# Mutating a minibinder against an anti-sigma factor antagonist

The target was an anti-sigma factor antagonist from Verrucomicrobiota, possibly one domain of the full protein. Its site was mostly helical, with a hydrophobic patch bordered by polar and charged side chains.

Target: MKPTVRTHPNAVVIELEGDADLATVPEFQKIVREQMKAGVKRLIIDFTKVTFVNTPVWAVVVEYYQHASSSGTEFALAGIQGRVDASFKIVRLGDFITHLPTVEAALTATDLTSKR

Starting binder, 89 residues: SEEEEEEEEDDDDLEEIYEEDFDDRIDFAEFILRRAKKKGKDSKKVKKLEKELKKAKAARGKKKFLAPYYRRLLRKLYRAIIELIRSSN

Backbone model:
């Protein structure tokens, strides 16, 4: 499945759709790296249309969180619901990764950093 | 417990542990560990996660009658994951 990139004035939203699995990860990783090199201020991963996320994908999401933290890029997850929310809670990423109910909330938030 | 959004300041999470959730948490830890090793991350934190993961795997299938024991194992596993993830290297 191919991620869709949507550019906003101070943010990039990467929309995922369907089942998020390892087959889609390489293209997703390339896009994330390119946006971080470009110095994007805020990176939002949109799970609104995602039906399932398997465990390896959550580990990849952690890598993007780590990259954003080290580069000073604001990073948030948006639209986690249904089965995705269930698996998200099992791995407890919500304890340290910013997540918001909607992309709109993530776009309009004043500060998404977790550093202080 | 579903209404308790704000966690206790200590590490006492009142979460029911099922064998299916136990396996999923082990799988997640394995993927985190594998990826951290590929990157050459902090070897001290990697070894700590390896140790806790080994303990959790050894407890798999030993019966749910030890739920507090499983909860403690998963808490330690989770803390090892977090320390590795948040390590500045």
């Amino acid at each position: 499945m191919k991620p869709t990139v949507r550019t906003h004035p101070n943010a990039v939203v990467i929309e995922l759709e369907g089942d998020a699995d390892l087959a889609t990860v390489p293209e997703f990783q390339k896009i994330v790296r390119e946006q971080m090199k470009a110095g994007v201020k805020r990176l939002i991963i949109d799970f609104t249309k995602v039906t399932f996320v398997n465990t390896p994908v959550w580990a990849v999401v952690v890598e993007y969180y780590q990259h954003a933290s080290s580069s000073g890029t604001e990073f948030a997850l948006a639209g986690i619901q249904g089965r995705v929310d269930a698996s998200f809670k099992i791995v407890r990423l919500g304890d340290f990764i910013t997540h918001l109910p909607t992309v709109e909330a993530a776009l309009t938030a004043t500060d998404l950093t977790s550093k202080r | 417990s579903e209404e308790e959004e704000e966690e206790e300041e200590d590490d006492d999470d009142l979460e029911e542990i099922y064998e299916e959730d136990f396996d999923d948490r082990i799988d997640f830890a394995e993927f985190i560990l594998r990826r951290a090793k590929k990157k050459g991350k902090d070897s001290k934190k990697v070894k700590k996660l390896e140790k806790e993961l080994k303990k959790a795997k050894a407890a798999r299938g030993k019966k749910k009658f030890l739920a507090p024991y499983y909860r403690r194992l998963l808490r330690k596993l989770y803390r090892a994951i977090i320390e590795l993830i948040r390590s500045s290297n």

Binder helix 1 set F28 against target T55, W58, A59, V62, V91 and L93, while binder R35 formed a salt bridge with target E63. Helix 3 reached target Y65, Q66, R92, D95 and F96.

All structures and binding changes here came from computation, not experiment. Every mutation was on the binder, and each trial was compared with the incumbent, the best design up to then.

## Trial 1: R25M/F31L/R86Q

R25M/F31L/R86Q ranked far worse than the start. Binder R25 had hydrogen-bonded to the backbone of target I90, F31 had rested on target P56, and R86 had grazed target D95 and F96. Methionine cannot donate that bond, but the variant could not be placed reliably, leaving the cause open.

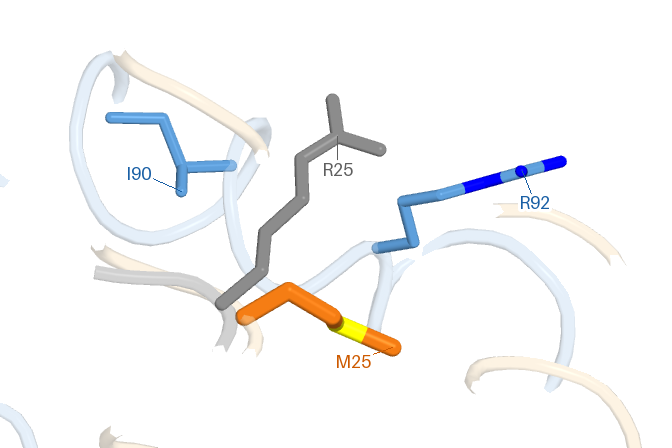
R25M near target I90 and R92, overlaid on the earlier pose, with the old side chain gray, the new one orange and target residues blue. These views use one predicted model apiece and draw its polar contacts as dashes; some don't hold up in repeat predictions, and the text doesn't count them.

## Trial 2: D21E/F28M/F31N

With D21E/F28M/F31N, predicted affinity decreased sharply. Binder D21 had touched target I90, while F28 and F31 had covered the hydrophobic patch and its edge. Removing both rings may have cost too much packing, though no trustworthy pose emerged to check this.

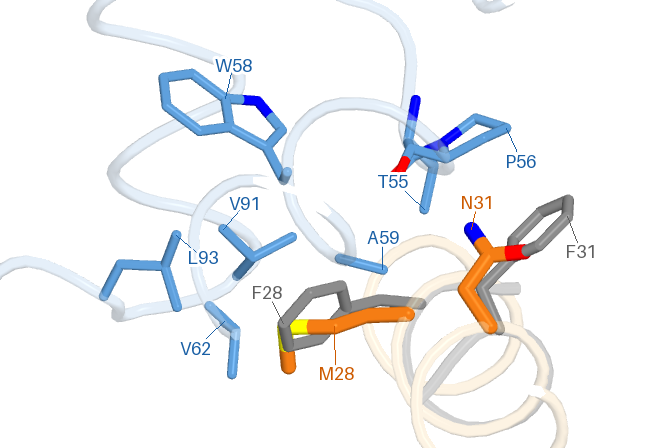
F28M and F31N overlaid on the earlier pose, near target P56, W58, V62 and L93.

## Trial 3: D13Y/R25M/I32L

D13Y/R25M/I32L was expected to hurt. Binder D13 sat in a loop without lasting target contact, whereas I32 lay against target A59 and V62. Leucine branches differently and might fit there less well, but R25 changed too, and the binding geometry was uncertain.

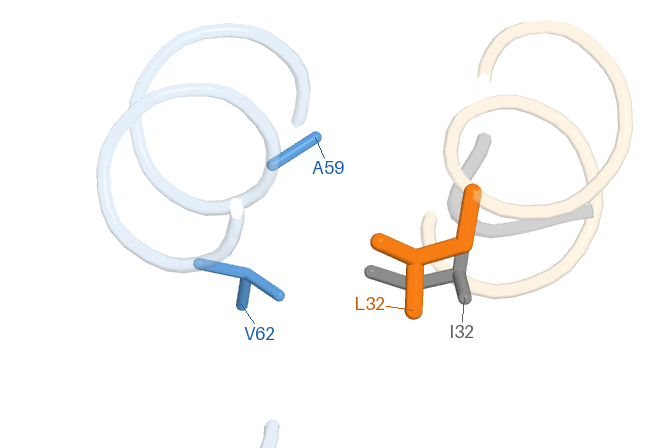
I32L beside target A59 and V62.

## Trial 4: F31M/L84A/I85K

Computed binding went down steeply with F31M/L84A/I85K. Besides losing the F31 ring, the binder changed on helix 3, where L84 had brushed target Q66 and I85 had nestled against target V62, Y65, Q66 and F96. A charge in that largely nonpolar spot was a plausible culprit, although the new pose was unresolved.

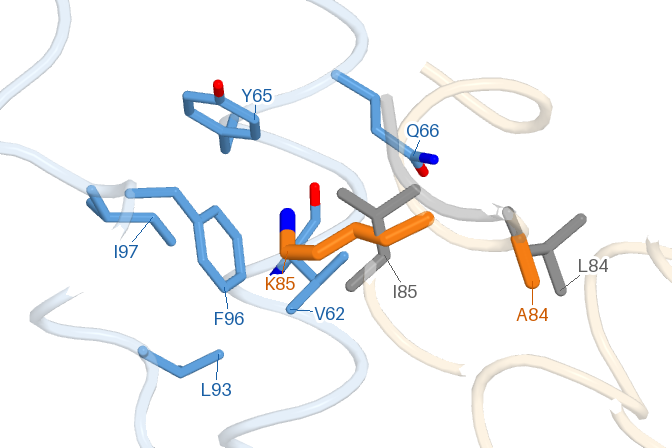
I85K and L84A overlaid on the earlier pose, near target V62, Y65, Q66 and F96.

## Trial 5: R35H/Y78W

R35H/Y78W was predicted to destabilize the complex. The shorter, mostly neutral H35 still touched target E63 but lost the salt bridge and the contact with target A59. Binder W78 stayed against target R92 and D95 without tyrosine's hydrogen bond to D95. These losses apparently outweighed some added packing on helix 1.

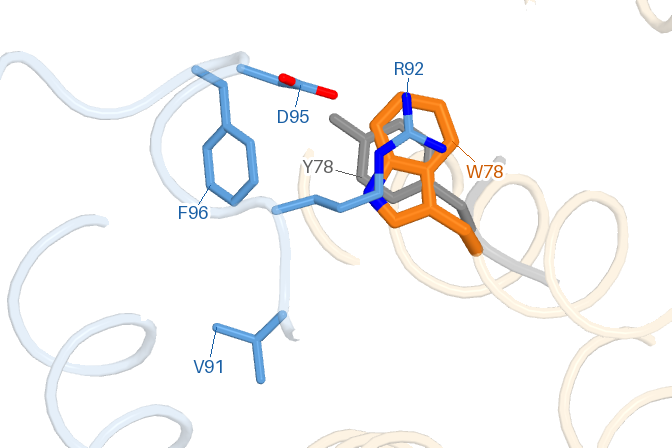
Y78W beside target R92 and D95.

## Trial 6: R25G/R86N

R25G/R86N ranked much worse. Glycine removed the side chain that had reached target I90, and it also tends to weaken helices. Binder R86 had made only glancing contacts, so position 25 seemed the likelier cause, but there was no dependable pose to inspect.

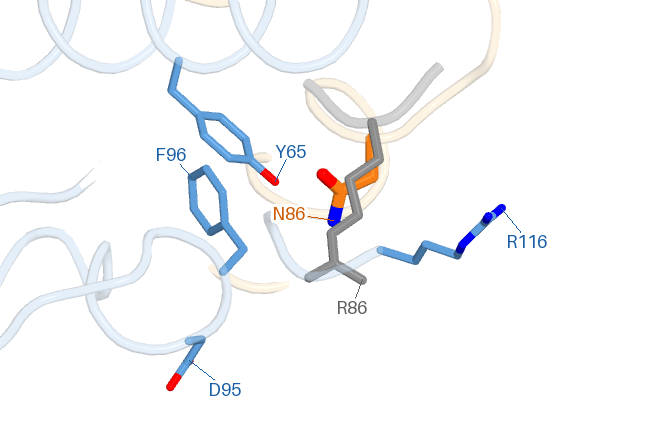
R86N with target Y65, D95, F96 and R116.

## Trial 7: Y78L/L84A

Predicted affinity decreased greatly for Y78L/L84A. Leucine offered no polar group to target R92 and D95, where binder Y78 had sat, and alanine shortened a side chain bordering target Q66. With the variant's placement in doubt, their effects could not be separated.

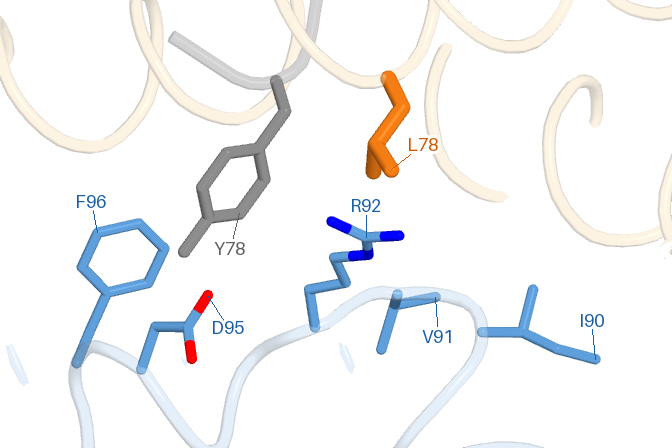
Y78L near target R92, D95 and F96.

## Trial 8: F28W/K39N/R86L

F28W/K39N/R86L was expected to hurt badly. Tryptophan may have been too bulky for the space binder F28 filled, and K39N removed a positive charge beside target E63. R86L altered a marginal contact. No convincing pose was found, so the crowding remained an inference.

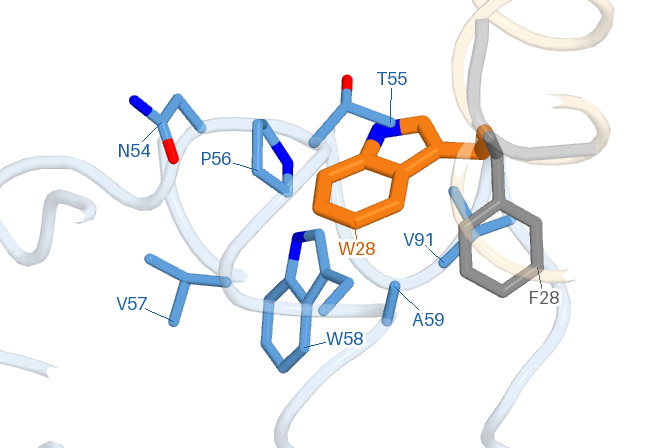
F28W overlaid on the earlier pose, among target T55, W58, A59 and V91.

## Trial 9: D24E/E52N/Y78Q

D24E/E52N/Y78Q ranked better and became the incumbent. Binder D24 had scarcely reached the target, but the longer E24 hydrogen-bonded to target T55 and S87 and leaned on I90. Binder Q78 kept the contact with target R92 and the hydrogen bond to D95, while position 52 stayed off the interface. Glutamate's reach was an appealing explanation, though it was not tested alone.

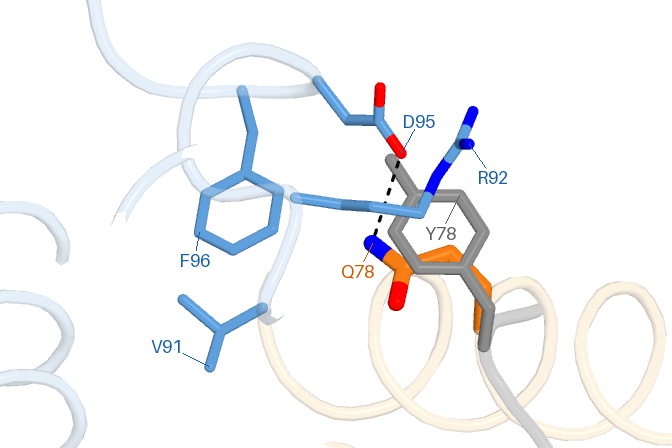
Y78Q beside target R92 and D95.

## Trial 10: F31W/K39H

F31W/K39H left computed binding essentially unchanged. Binder W31 covered target T55 and P56 as phenylalanine had, and H39 replaced the incumbent's salt bridge to target E63 with a hydrogen bond. Binder D27 gained contact with T55, while hydrogen bonds from E24 to T55 and from R25 to target I90 disappeared. The incumbent stayed.

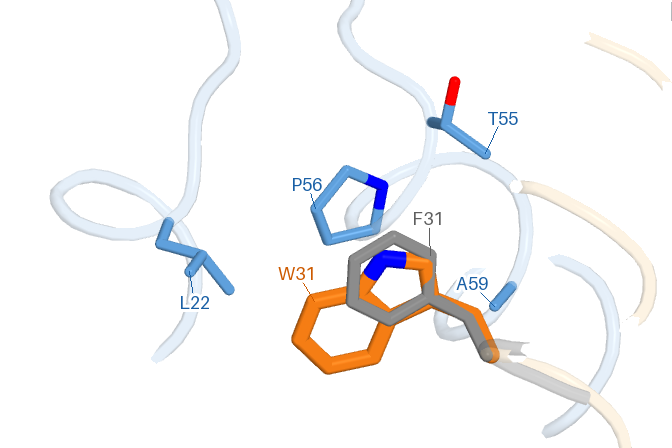
F31W near target T55 and P56.

## Trial 11: F28Y/L84F

F28Y/L84F was predicted to destabilize the complex severely. Binder Y28 kept most of phenylalanine's neighbors but lost target L93, and binder D21 and R25 stopped packing against target I90. Burying a hydroxyl in a hydrophobic patch is costly, which may have outweighed F84's closer contact and backbone hydrogen bond with target Q66.

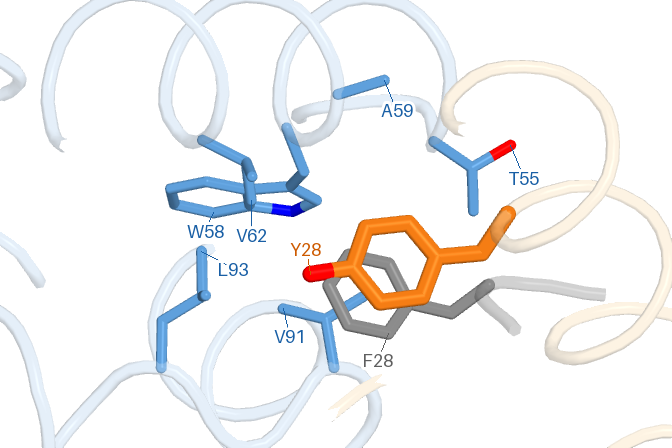
F28Y among target W58, V62, V91 and L93.

## Trial 12: E24F/K39N

Predicted affinity decreased with E24F/K39N. Binder F24 spread across target N54, T55, W58, S87 and V91 but gave up glutamate's hydrogen bonds. Binder N39 hardly reached target E63, ending that salt bridge. The extra nonpolar contact apparently did not repay the polar losses.

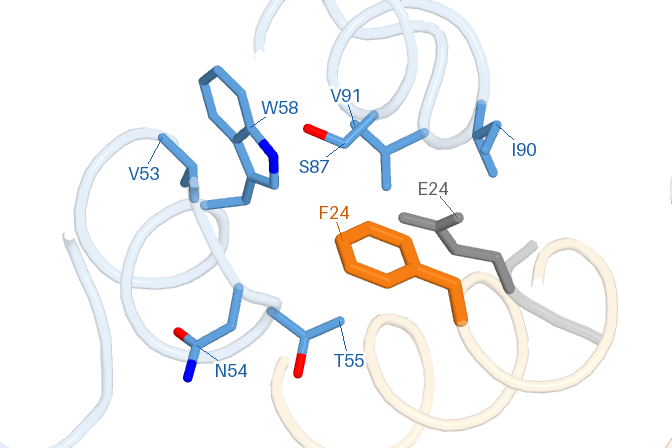
E24F near target T55, W58, S87 and V91.

## Trial 13: F28Y/K39F/Q78S

F28Y/K39F/Q78S ranked far below the incumbent. The hydroxyl returned at position 28, phenylalanine removed the charge facing target E63, and serine was probably too short to reach target D95 as binder Q78 had. The pose was too uncertain to assign blame.

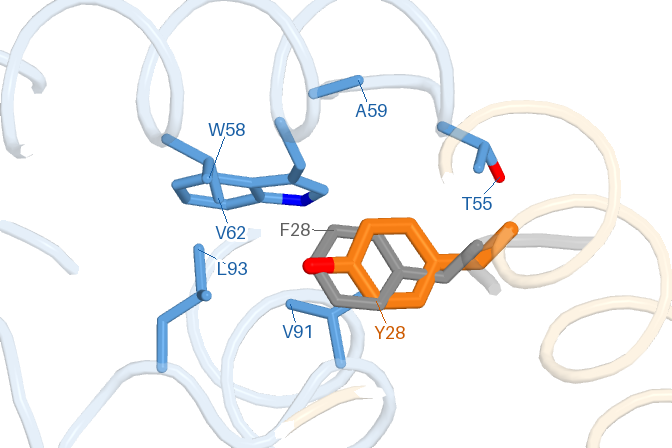
F28Y with target T55, W58, V62 and L93.

## Trial 14: D21N/F28I/Q78L

Computed binding went down for D21N/F28I/Q78L. Binder N21 still touched target I90, but the smaller I28 no longer reached target V62 or L93, suggesting an underfilled patch. Binder L78 lay against target R92 and D95 without a hydrogen bond, and binder R25 lost its hold on I90.

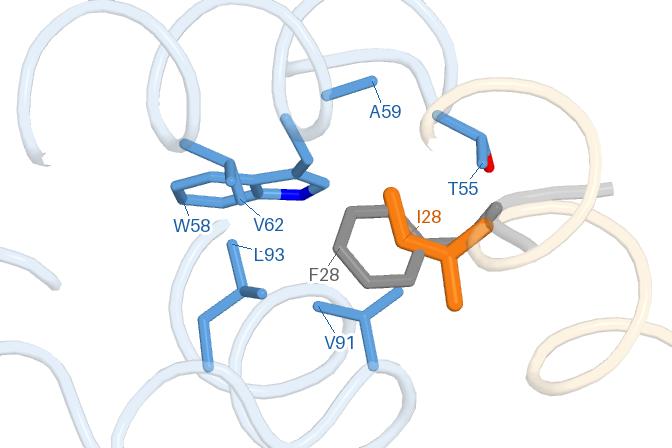
F28I among target W58, V62, V91 and L93.

## Trial 15: E24H/F31W/Q78V

E24H/F31W/Q78V was expected to hurt. Binder H24 kept target I90 but lost the hydrogen bonds to T55 and S87, and V78 touched target R92 without bonding to D95. Binder W31 added contact with target L22. Since F31W had also appeared in a neutral trial, positions 24 and 78 were the stronger suspects.

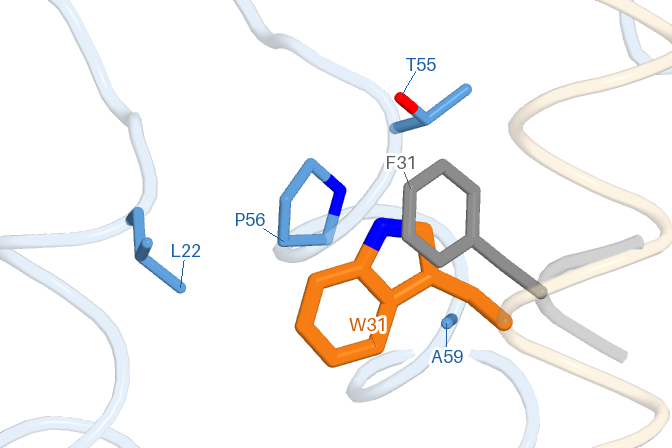
F31W near target L22, T55 and P56.

## Trial 16: R25V/F31D

R25V/F31D was predicted to stabilize the complex greatly and became the incumbent. Binder V25 still packed against target I90, giving up the backbone hydrogen bond but removing a positive charge beside target R92. Binder D31 kept its contacts with target T55 and P56 and added a hydrogen bond to T55.

Elsewhere, binder R35 gained a hydrogen bond to target Q29 while nearing the like-charged R33. The bonds from binder E24 to T55 and from Q78 to target D95 were lost. Reduced repulsion and the new bond at T55 may both have contributed. However, methionine and glycine had also removed the charge at 25 in losing variants, so that alone was no guarantee.

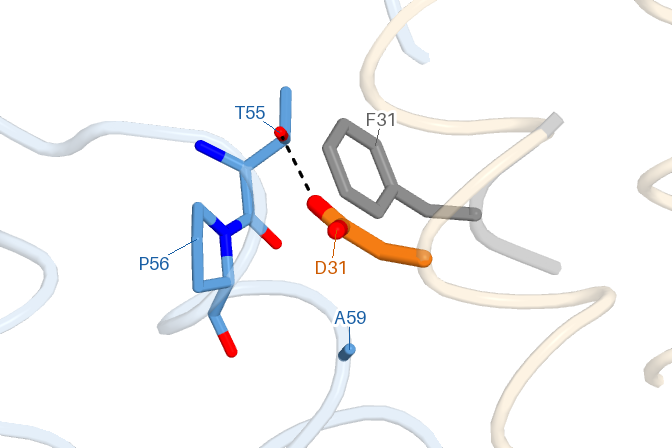
F31D beside target T55, P56 and A59.

## Trial 17: I26V/N89Q

I26V/N89Q ranked about level with the incumbent, which was retained. Neither position 26 on helix 1 nor position 89 at the binder's C-terminus held a steady target contact before or after, consistent with these conservative mutations making little difference.

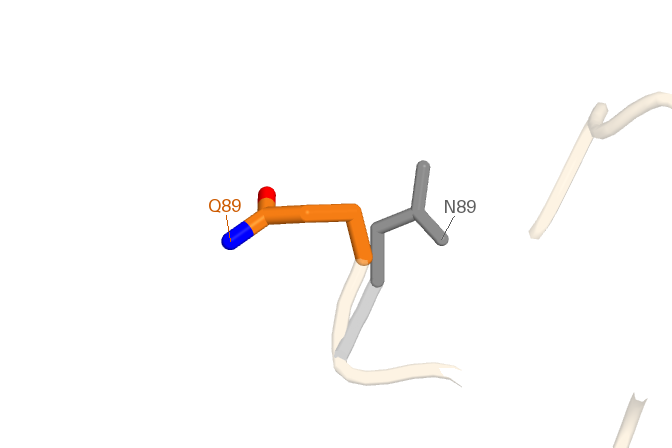
N89Q, with no target residue close enough to draw.

## Trial 18: K41R/R75Q

Predicted affinity hardly moved with K41R/R75Q, and the incumbent stayed. The binder's loop residue K41 had only skimmed target Q66, and arginine made no persistent contact. Position 75 on helix 3 remained clear of the target, so little was at stake.

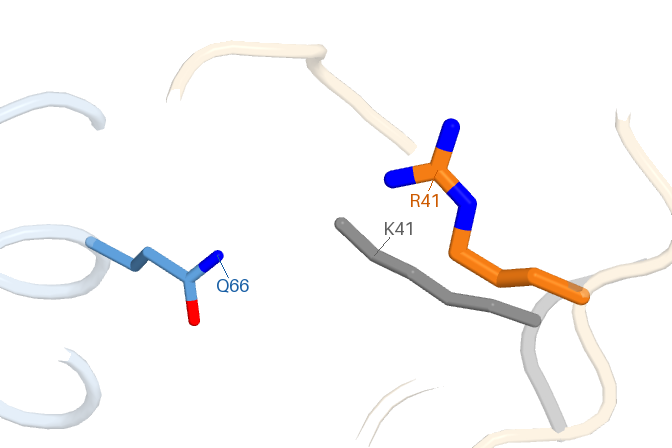
K41R near target Q66.

## The final design and the target's preferences

The best design came from trial 16 and carried D24E/R25V/F31D/E52N/Y78Q. It ranked far better than the start, with a confidently modelled interface.

Final binder: SEEEEEEEEDDDDLEEIYEEDFDEVIDFAEDILRRAKKKGKDSKKVKKLEKNLKKAKAARGKKKFLAPYYRRLLRKLQRAIIELIRSSN

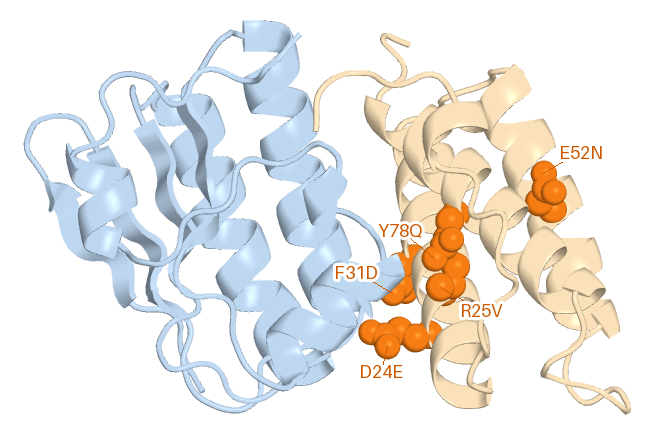
The final complex, with the target pale blue, the binder pale orange and side chains differing from the start as orange spheres.

The predictions favored a hydrophobic center: binder F28 against target W58, V62, V91 and L93, supported by I32 on target A59 and V62, I82 on F96, and I85 on V62, Y65 and F96. Every variant replacing F28 ranked worse, although each carried other mutations.

Around that center, they favored well-matched polar side chains: binder E24 bonding to target S87, D31 to T55, and R35 pairing with E63. At 78, glutamine fared best, ending against target R92 with a hydrogen bond to the I90 backbone. At 25, they favored a small, uncharged valine against target I90.

The choices to avoid, on this evidence, were resizing F28 or adding a hydroxyl, putting a charge at 85, using glycine or methionine at 25, and trading the hydrogen-bonding side chains at 24 and 78 for nonpolar ones. Since mutations always came in groups, these preferences remained inferences.